Our starting design was an antibody Fv, with its heavy chain (HC) and light chain (LC) set against a DUF952 domain-containing protein from Lysobacter.

The target sequence: MSSIDRDAAPEHGAATVSGADERKPAARAEFAGTHPRPDTIFHFATPADWQRAQASGAYAPDGWTREGFVHCATLAQLDGVIERHQRGRGALLRLSIDAAALGAALRYDWSERSGDYFPHVYAPIPLDAVRAVEPFAAPP

The starting design: VH: QVQLVQSGAEVKKPGASVKVSCKASGYTFTDYFMHWVRQAPGQGLEWMGYIIANLSFVKYNEKFRGKATMTSDTSASTAYMELSSLRSDDTAVYYCARESFISHAFDYWGQGTTVTVSS VL: DIVMTQSPSTLSASVGDRVTITCKASQDVEFRVAWYQQKPGKAPKLLISDATSLESGVPSRFSGSGSGTEFTLTISSLQPDDFATYFCQQDHNMPWTFGQGTKLEIK

Folding the sequences together gives this model.
Amino acid sequence: MSSIDRDAAPEHGAATVSGADERKPAARAEFAGTHPRPDTIFHFATPADWQRAQASGAYAPDGWTREGFVHCATLAQLDGVIERHQRGRGALLRLSIDAAALGAALRYDWSERSGDYFPHVYAPIPLDAVRAVEPFAAPP
Amino acid sequence: QVQLVQSGAEVKKPGASVKVSCKASGYTFTDYFMHWVRQAPGQGLEWMGYIIANLSFVKYNEKFRGKATMTSDTSASTAYMELSSLRSDDTAVYYCARESFISHAFDYWGQGTTVTVSS
Amino acid sequence: DIVMTQSPSTLSASVGDRVTITCKASQDVEFRVAWYQQKPGKAPKLLISDATSLESGVPSRFSGSGSGTEFTLTISSLQPDDFATYFCQQDHNMPWTFGQGTKLEIK
Repeated sequence: MSSIDRDAAPEHGAATVSGADERKPAARAEFAGTHPRPDTIFHFATPADWQRAQASGAYAPDGWTREGFVHCATLAQLDGVIERHQRGRGALLRLSIDAAALGAALRYDWSERSGDYFPHVYAPIPLDAVRAVEPFAAPP
Repeated sequence: QVQLVQSGAEVKKPGASVKVSCKASGYTFTDYFMHWVRQAPGQGLEWMGYIIANLSFVKYNEKFRGKATMTSDTSASTAYMELSSLRSDDTAVYYCARESFISHAFDYWGQGTTVTVSS
Repeated sequence: DIVMTQSPSTLSASVGDRVTITCKASQDVEFRVAWYQQKPGKAPKLLISDATSLESGVPSRFSGSGSGTEFTLTISSLQPDDFATYFCQQDHNMPWTFGQGTKLEIK
């Protein structure tokens, strides 16, 4: 049995726990190196924003330029996004987006509030990357 | 090894334009954002914008919209930035920089291109 | 625009000193701060990303800390190679912005 001094080594868990900051660097590296990326990501659009995209050839929600990216979610993340961000928005469109078509524009960024990595798209989404558009009634 | 090699120094008169190139090697050019950053003499760094080559998408810092035009040639793995209607206060070193896949930080930089605008 | 304010603007120190450079953001940028080193006539070199993550090949005497609006870069034992100008940069909101720089000079 080992008497290795691993427990005495400076570890992140005791000295550096402000939570997200320390876990985030380690989780980002693990996510980038080992985590499979889903083929499809999702976004809830207003009908007005979607209609504007038809004229311009690419989708981005009104006001997206302040952050510089479009917020998306994986299938597993949808329930949480609906609960946190979609309540009270009325009639929406759920966009199913081909992740491969986005290439470098698709990045997974840590969200401290959610404790997870979320897909962010750093360009307007080309219409030919949108696989499906489905009506969605946001909960009150 | 990732390498970004920029075109050489330029001396221009006010009103002219200049096109700076940044040739990338050692990685897949279309998999990364390419940024442009300027540094006026004795000054700090200013972010000018980025290009995503596979989407032909450019995001400008609004300060440089209309002054700078960013393009790329994917077959040559080269990014370009053109500055128009040059004035003396456009005198600066202009860098291209690659955004890290792991973070949004700039992990590799070109050597810089000095643009001097004088009468 | 988010203003990144560094202090001090100039720092004089000796080899072996511990030095700390501070960067303050005008708004909450979470942990979205990078630190760069720049020597005269050369391009910046990335040291730290995401406030605390040391870049590969950067000596362990460099460390970063902070979140929200206050960030620090620390050099635990200054070496001759460390005399340079240091910049912080936020990537939380567009436009991305740099601090004005801190020049670290030999005393």

All structures and binding effects were computed, and none was measured. Numbering runs sequentially along each chain; binder residues carry HC or LC, and all others are the target's.

In the starting model, CDR-H3 gathered around the strand residue Arg107. HC Glu99 formed a salt bridge with it, HC Ser100, HC Phe101 and HC Ser103 made backbone hydrogen bonds to it, and HC His104 lay against it while hydrogen bonding to Asp109 and Tyr122. In CDR-H2, HC Tyr50 bonded to the backbone of Tyr122, and HC Phe57 rested on Trp64, Ala123 and Pro124. LC Phe31 met Lys24 and Trp110, and LC Asp50 paired with Lys24 and Arg28. This was our first baseline, the design against which a variant was judged.

## Design 1: HC 50 and 55

With HC Tyr50Phe + HC Leu55Trp, predicted binding deteriorated sharply. No reliable pose emerged, so any explanation is inference. Phenylalanine lacks the hydroxyl with which HC Tyr50 could bond to the Tyr122 backbone, and tryptophan may have been too bulky where HC Leu55 had only brushed Ala105, Pro126 and their neighbours.

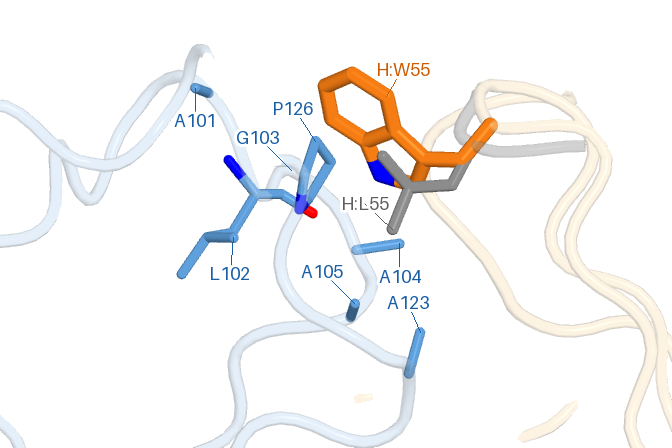
HC Leu55Trp, laid onto the earlier pose, with the old side chain gray, the new one orange, and target residues including Ala105 and Pro126 blue. Only one of the repeated predictions is pictured each time, with dashes for its possible hydrogen bonds; only those that persist from model to model count as bonds in the text.

## Design 2: HC 57 and 101

HC Phe57Tyr + HC Phe101Tyr was predicted to be neutral for binding, and the baseline stood. The pose shifted, and HC Tyr57 kept Ala123 and Pro124 but lost Trp64. HC Tyr101 retained the backbone hydrogen bond to Arg107, a kind of contact that need not depend on the side chain.

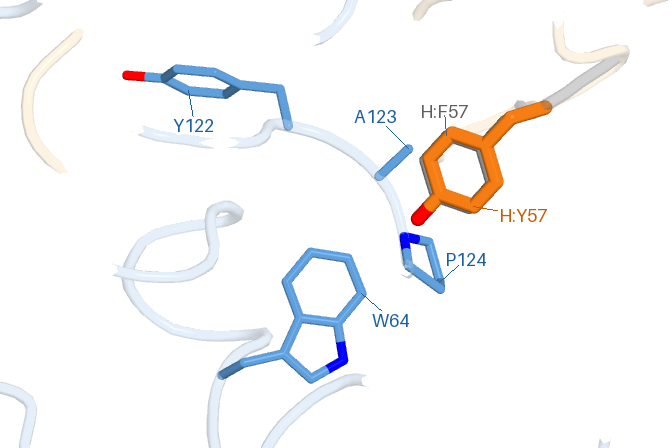
HC Phe57Tyr beside target Trp64, Ala123 and Pro124.

## Design 3: HC 100 and LC 94

With HC Ser100Gln + LC Met94Phe, the model held the target far more tightly, and this became the baseline. HC Gln100 kept the backbone bond to Arg107. In CDR-L3, methionine had rested on Gly68, whereas phenylalanine also reached Tyr122. Packing between rings might have helped, but the pose moved too, and neither mutation could be credited alone.

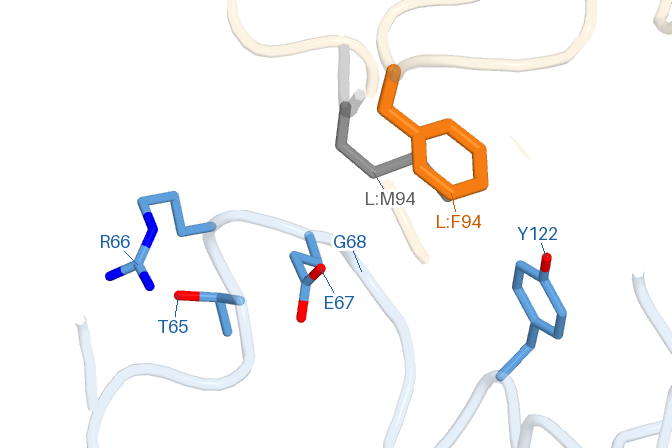
LC Met94Phe beside target Gly68 and Tyr122.

## Design 4: HC 103 and LC 28

Computed engagement by the HC Ser103Asp + LC Asp28Asn variant was essentially unchanged, so we kept the baseline. HC Asp103 preserved the backbone bond to Arg107, and LC 28 had no stable contact in either form. Elsewhere, LC Asp50 lost its Arg28 salt bridge and settled against Lys24, while LC His92 picked up Ile4 and Arg6, changes that may have cancelled out.

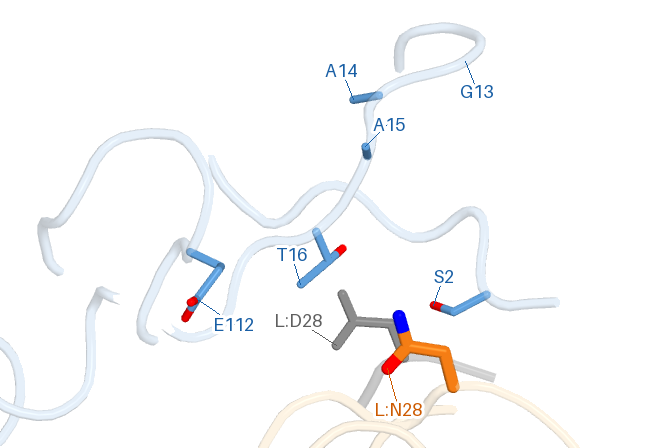
LC Asp28Asn with target residues including Ala15 and Glu112.

## Design 5: LC 30 and 52

With LC Glu30Asn + LC Thr52Ala applied, modelled binding was maintained, and neither was carried forward. Asparagine removed a negative charge near Glu112 and only grazed that residue, while LC 52 stayed off the target. The apparent repulsion probably cost little, as often happens when water screens charges.

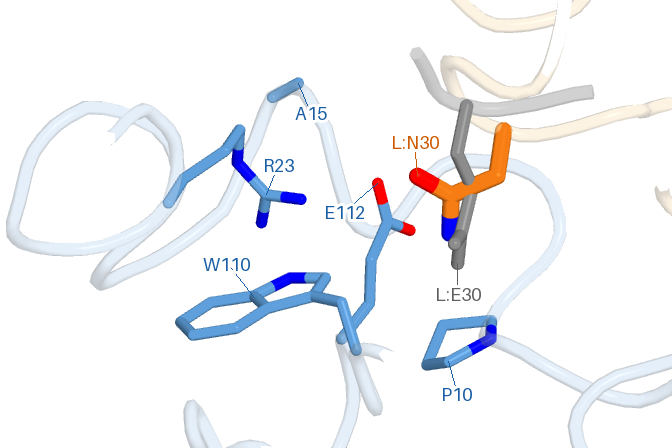
LC Glu30Asn near target Trp110 and Glu112.

## Design 6: HC 55 and LC 31

According to the prediction, HC Leu55Asp + LC Phe31Tyr bound worse than the baseline. HC Leu55 had lain against Pro126, and aspartate found no lasting partner. LC Tyr31 exchanged Lys24 for Trp110 and Glu112, bonding to the Trp110 backbone, and the shifted pose added contacts with Thr65 and Glu67. Replacing a hydrophobic contact with a charge may have outweighed those gains.

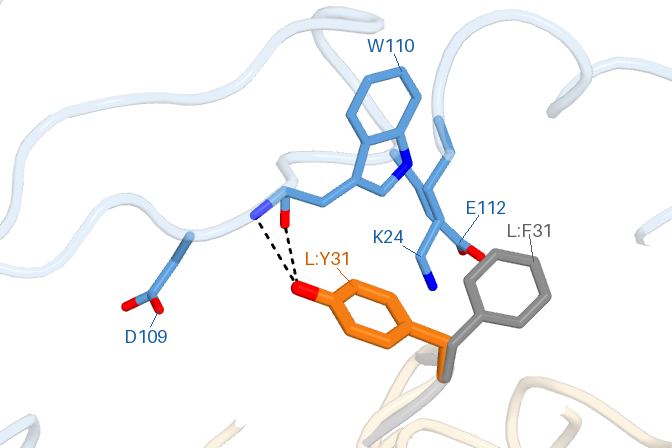
LC Phe31Tyr near target Lys24, Trp110 and Glu112, with the old binder laid onto the new pose.

## Design 7: HC 30 and 101

For HC Thr30Val + HC Phe101Lys, predicted binding improved, giving us a new baseline. HC 30 skimmed Ala104 before and after, and HC Lys101 kept the backbone bond to Arg107. The pose shifted, however, and HC His104 gained a hydrogen bond to Arg107. The benefit may therefore have come indirectly, through better seating of CDR-H3.

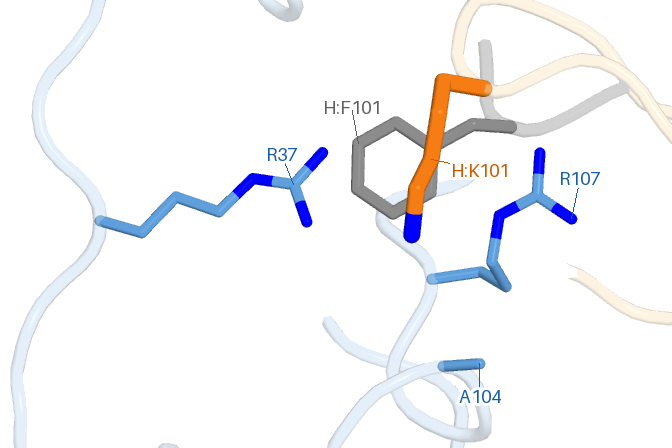
HC Phe101Lys with target Arg37, Ala104 and Arg107.

## Design 8: HC 33 and LC 53

HC Phe33Ile + LC Ser53Asn was computed to be beneficial for binding, and both joined the baseline. In CDR-H1, phenylalanine had touched Ala104, Ala105, Arg107 and Tyr122; isoleucine kept only Ala104. In CDR-L2, asparagine reached Ala27, where serine had no regular contact. The pose moved, and LC Asp50 stopped packing against Arg28. These contacts did not readily explain the gain.

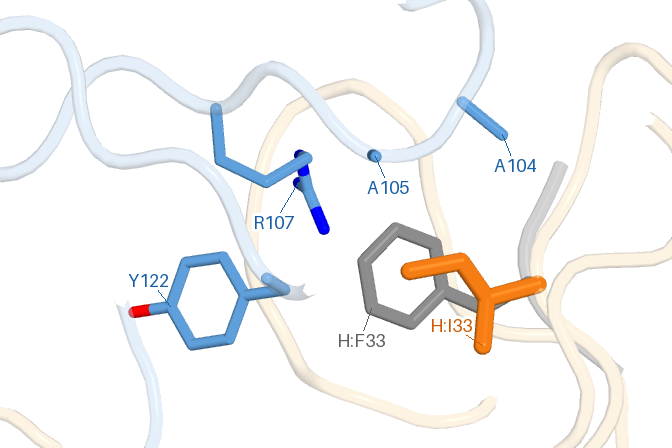
HC Phe33Ile with target Ala104, Ala105, Arg107 and Tyr122.

## Design 9: LC 32 and 53

With LC Arg32Asn + LC Asn53Pro, the target was expected to be held about equally tightly, so the baseline remained. LC Arg32 had placed a positive charge near Arg28, and asparagine made no persistent contact. LC Pro53 leaned on Pro25 instead of Ala27. Once again, a design that removed a like-charge pairing brought no evident benefit.

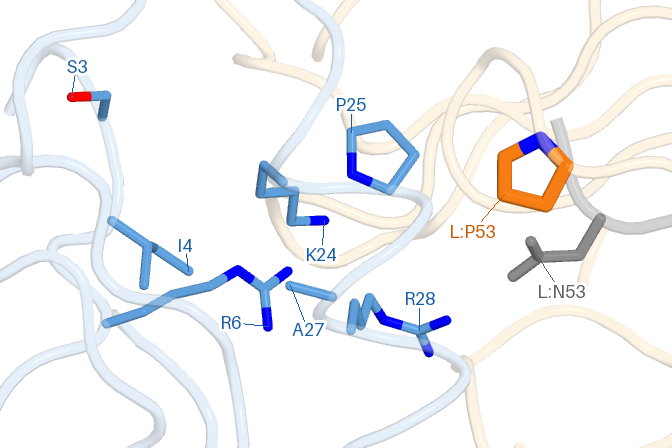
LC Asn53Pro near target Pro25, Ala27 and Arg28.

## Design 10: HC 57 and LC 31

Modelled engagement by the HC Phe57Tyr + LC Phe31Tyr variant persisted at about the baseline level, and neither was adopted. HC Tyr57 covered Trp64, Ala123 and Pro124 just as phenylalanine had. LC Tyr31 left Pro25, stayed on Trp110, reached Arg28 and Glu112, and bonded to the Trp110 backbone. That new bond may merely have repaid the cost of taking a hydroxyl out of water.

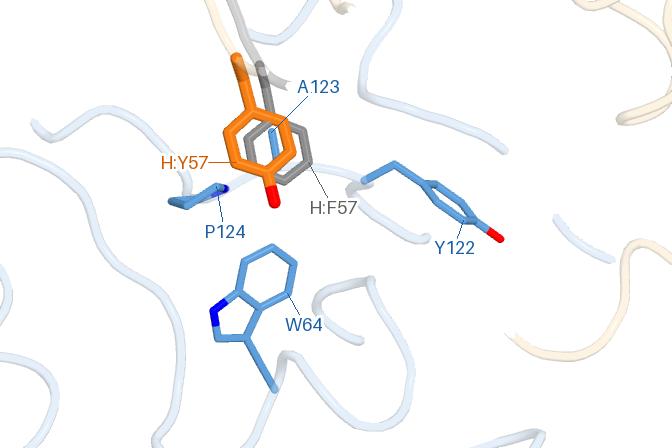
HC Phe57Tyr with target Trp64, Tyr122, Ala123 and Pro124.

## Design 11: Leucines at HC 57 and LC 31

With HC Phe57Leu + LC Phe31Leu applied, predicted binding was greatly reduced. HC Leu57 kept Ala123 and Pro124 but lost Trp64, while LC Leu31 gave up Pro25 and Trp110 for Lys24. HC Ile52 also came off Tyr122, and HC Leu55 off Pro126. Since tyrosines had been tolerated, a broad aromatic face seemed to matter at one or both positions.

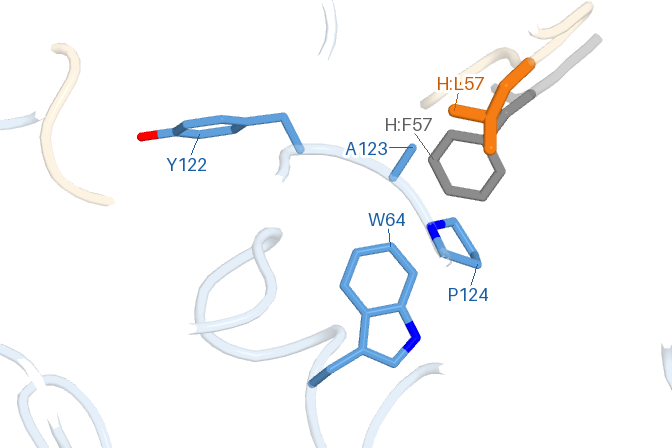
HC Phe57Leu beside target Trp64, Ala123 and Pro124.

## Design 12: HC 54 and 99

In the prediction, HC Asn54Phe + HC Glu99Asp bound worse than the baseline. Phenylalanine pressed against Ala101, Leu102 and Gly103, which asparagine had only brushed. HC Asp99 kept the salt bridge to Arg107, but HC Gln100 and HC Lys101 lost their backbone bonds to it. The shorter acid may have reached its partner at the expense of the loop's geometry.

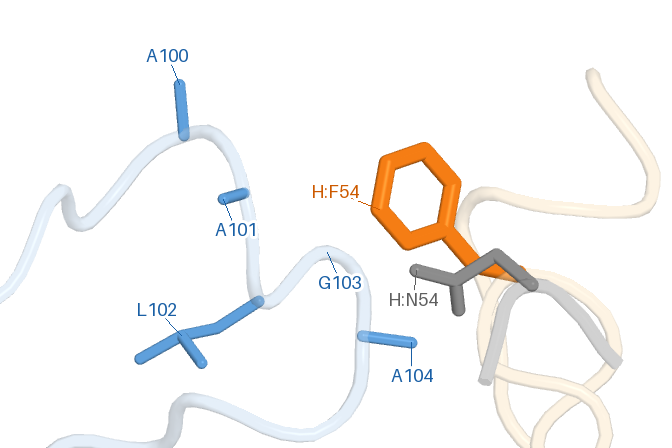
HC Asn54Phe beside target Ala101, Leu102 and Gly103.

## Design 13: HC 54 and LC 53

For HC Asn54His + LC Asn53Ser, computed binding stayed about the same, and the baseline held. Histidine, like asparagine, only skimmed the stretch from Ala101 to Gly103. Serine loosened the contact with Ala27, and LC Glu30 no longer lay against Glu112, suggesting that neither contact was essential.

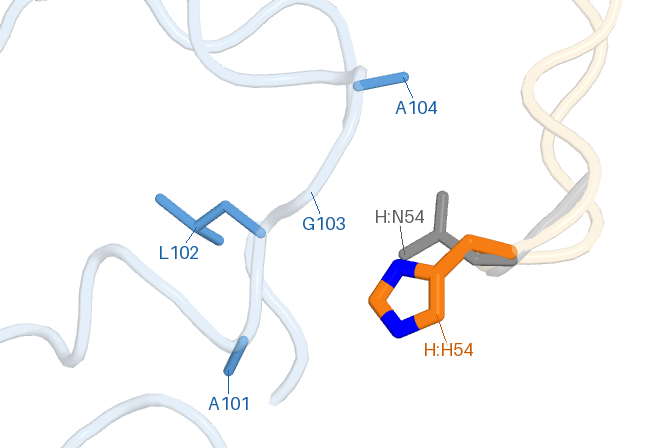
HC Asn54His near target Ala101 through Ala104.

## Design 14: HC 100 and LC 31

HC Gln100Ser + LC Phe31Tyr came out neutral for modelled binding and was not retained. Serine made the same backbone bond to Arg107 as glutamine, so the longer side chain appeared dispensable here. LC Tyr31 traded Pro25 for Lys24, stayed on Trp110 and again bonded to its backbone, with no net advantage for the pair.

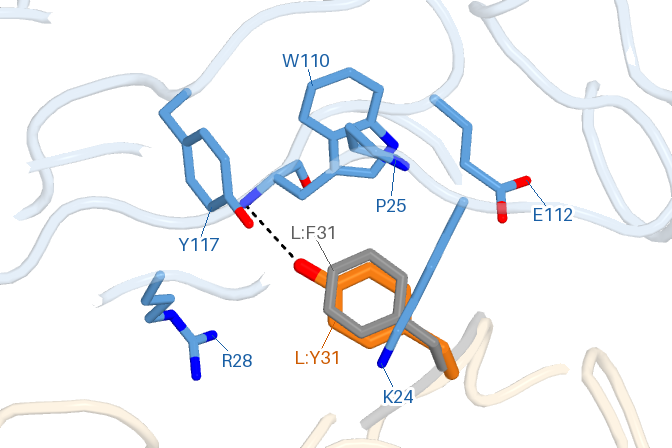
LC Phe31Tyr with target Lys24, Pro25 and Trp110.

## Design 15: HC 54 and LC 53 again

With HC Asn54Leu + LC Asn53Ser, the model held the target about as tightly as before, leaving the baseline in place. Leucine made only glancing contact with Ala101, Leu102 and Gly103, so added hydrophobicity apparently found little to bury. As in Design 13, the Ala27 contact faded and LC Glu30 came off Glu112.

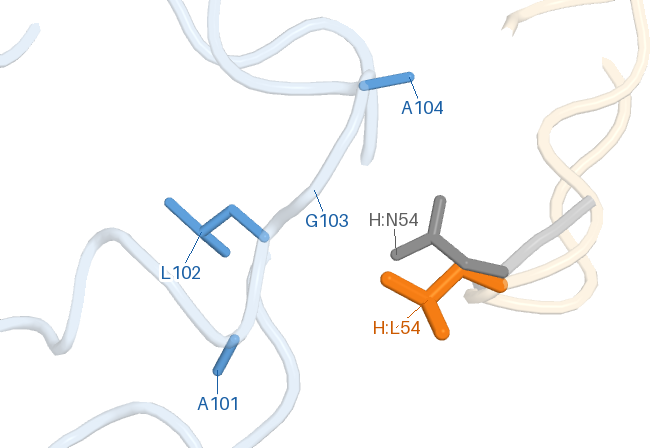
HC Asn54Leu near target Ala101 through Ala104.

## Design 16: HC 99 and LC 54

Predicted engagement by the HC Glu99Arg + LC Leu54Thr variant waned severely. The salt bridge to Arg107 vanished, and HC Arg99 merely grazed Tyr122 in a shifted pose. New light-chain contacts with Trp110 and Glu67 did not compensate. Because LC 54 had no stable target contact either way, charge reversal opposite Arg107 was the likelier cause.

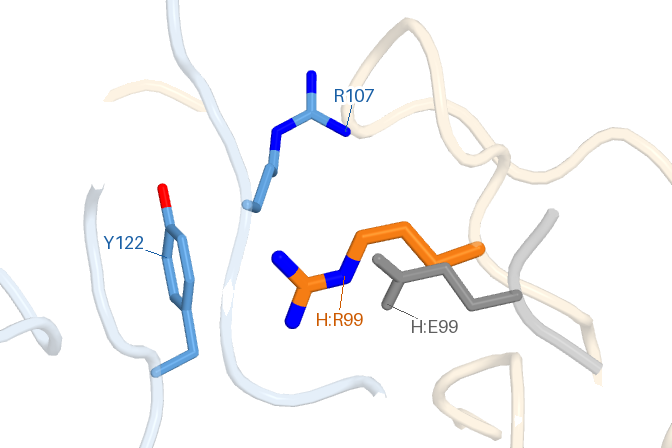
HC Glu99Arg with target Arg107 and Tyr122.

## Design 17: HC 57 and LC 94

With HC Phe57Tyr + LC Phe94Met applied, computed binding was maintained, and the baseline stayed. Tyrosine preserved the contacts with Trp64, Ala123 and Pro124. Methionine now reached both Gly68 and Tyr122, as phenylalanine did, which cautions against attributing the gain in Design 3 to the ring alone.

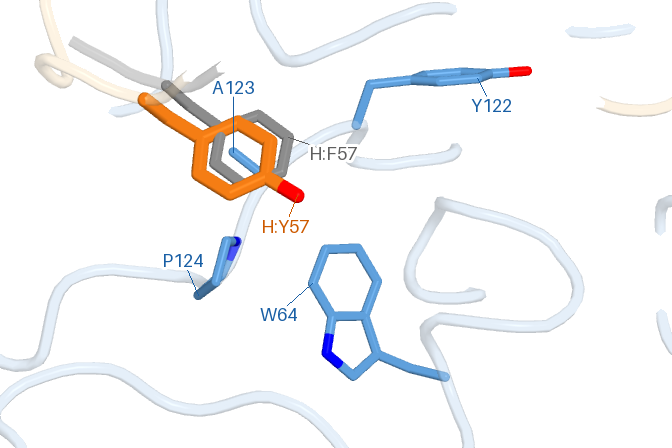
HC Phe57Tyr alongside target Trp64, Ala123 and Pro124.

## What this target wants

The best overall was Design 8, predicted to bind far better than the start, with a confidently modelled interface. It carried HC Thr30Val + HC Phe33Ile + HC Ser100Gln + HC Phe101Lys + LC Ser53Asn + LC Met94Phe.

Its sequence: VH: QVQLVQSGAEVKKPGASVKVSCKASGYTFVDYIMHWVRQAPGQGLEWMGYIIANLSFVKYNEKFRGKATMTSDTSASTAYMELSSLRSDDTAVYYCAREQKISHAFDYWGQGTTVTVSS VL: DIVMTQSPSTLSASVGDRVTITCKASQDVEFRVAWYQQKPGKAPKLLISDATNLESGVPSRFSGSGSGTEFTLTISSLQPDDFATYFCQQDHNFPWTFGQGTKLEIK

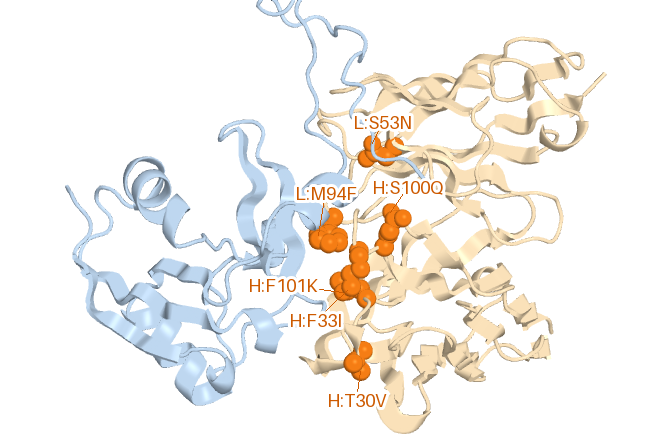
The whole final complex, with the target pale blue, the binder pale orange, and side chains that differ from the start as orange spheres.

Since mutations came in pairs, preferences at single positions remain inferences. The predictions favor a binder organized around Arg107, with glutamate at HC 99, backbone hydrogen bonds from HC 100, 101 and 103, and HC His104 linking Arg107, Asp109 and Tyr122. The backbone-bonding positions accepted varied side chains, though lysine at HC 101 and isoleucine at HC 33 each belonged to a favored pair.

Around that centre, they favor phenylalanine or tyrosine at HC 57, by Trp64 and Pro124, and at LC 31, by Trp110. They also support keeping tyrosine at HC 50, leucine at HC 55, and a hydrophobic side chain at LC 94 that reaches Gly68 and Tyr122. HC 54 and LC 30, 32 and 53 were more permissive.

The changes to avoid, on these predictions, are reversing or shortening the acid at HC 99, replacing both rings at HC 57 and LC 31 with leucine, putting an acid at HC 55, and enlarging HC 55 while removing the HC Tyr50 hydroxyl.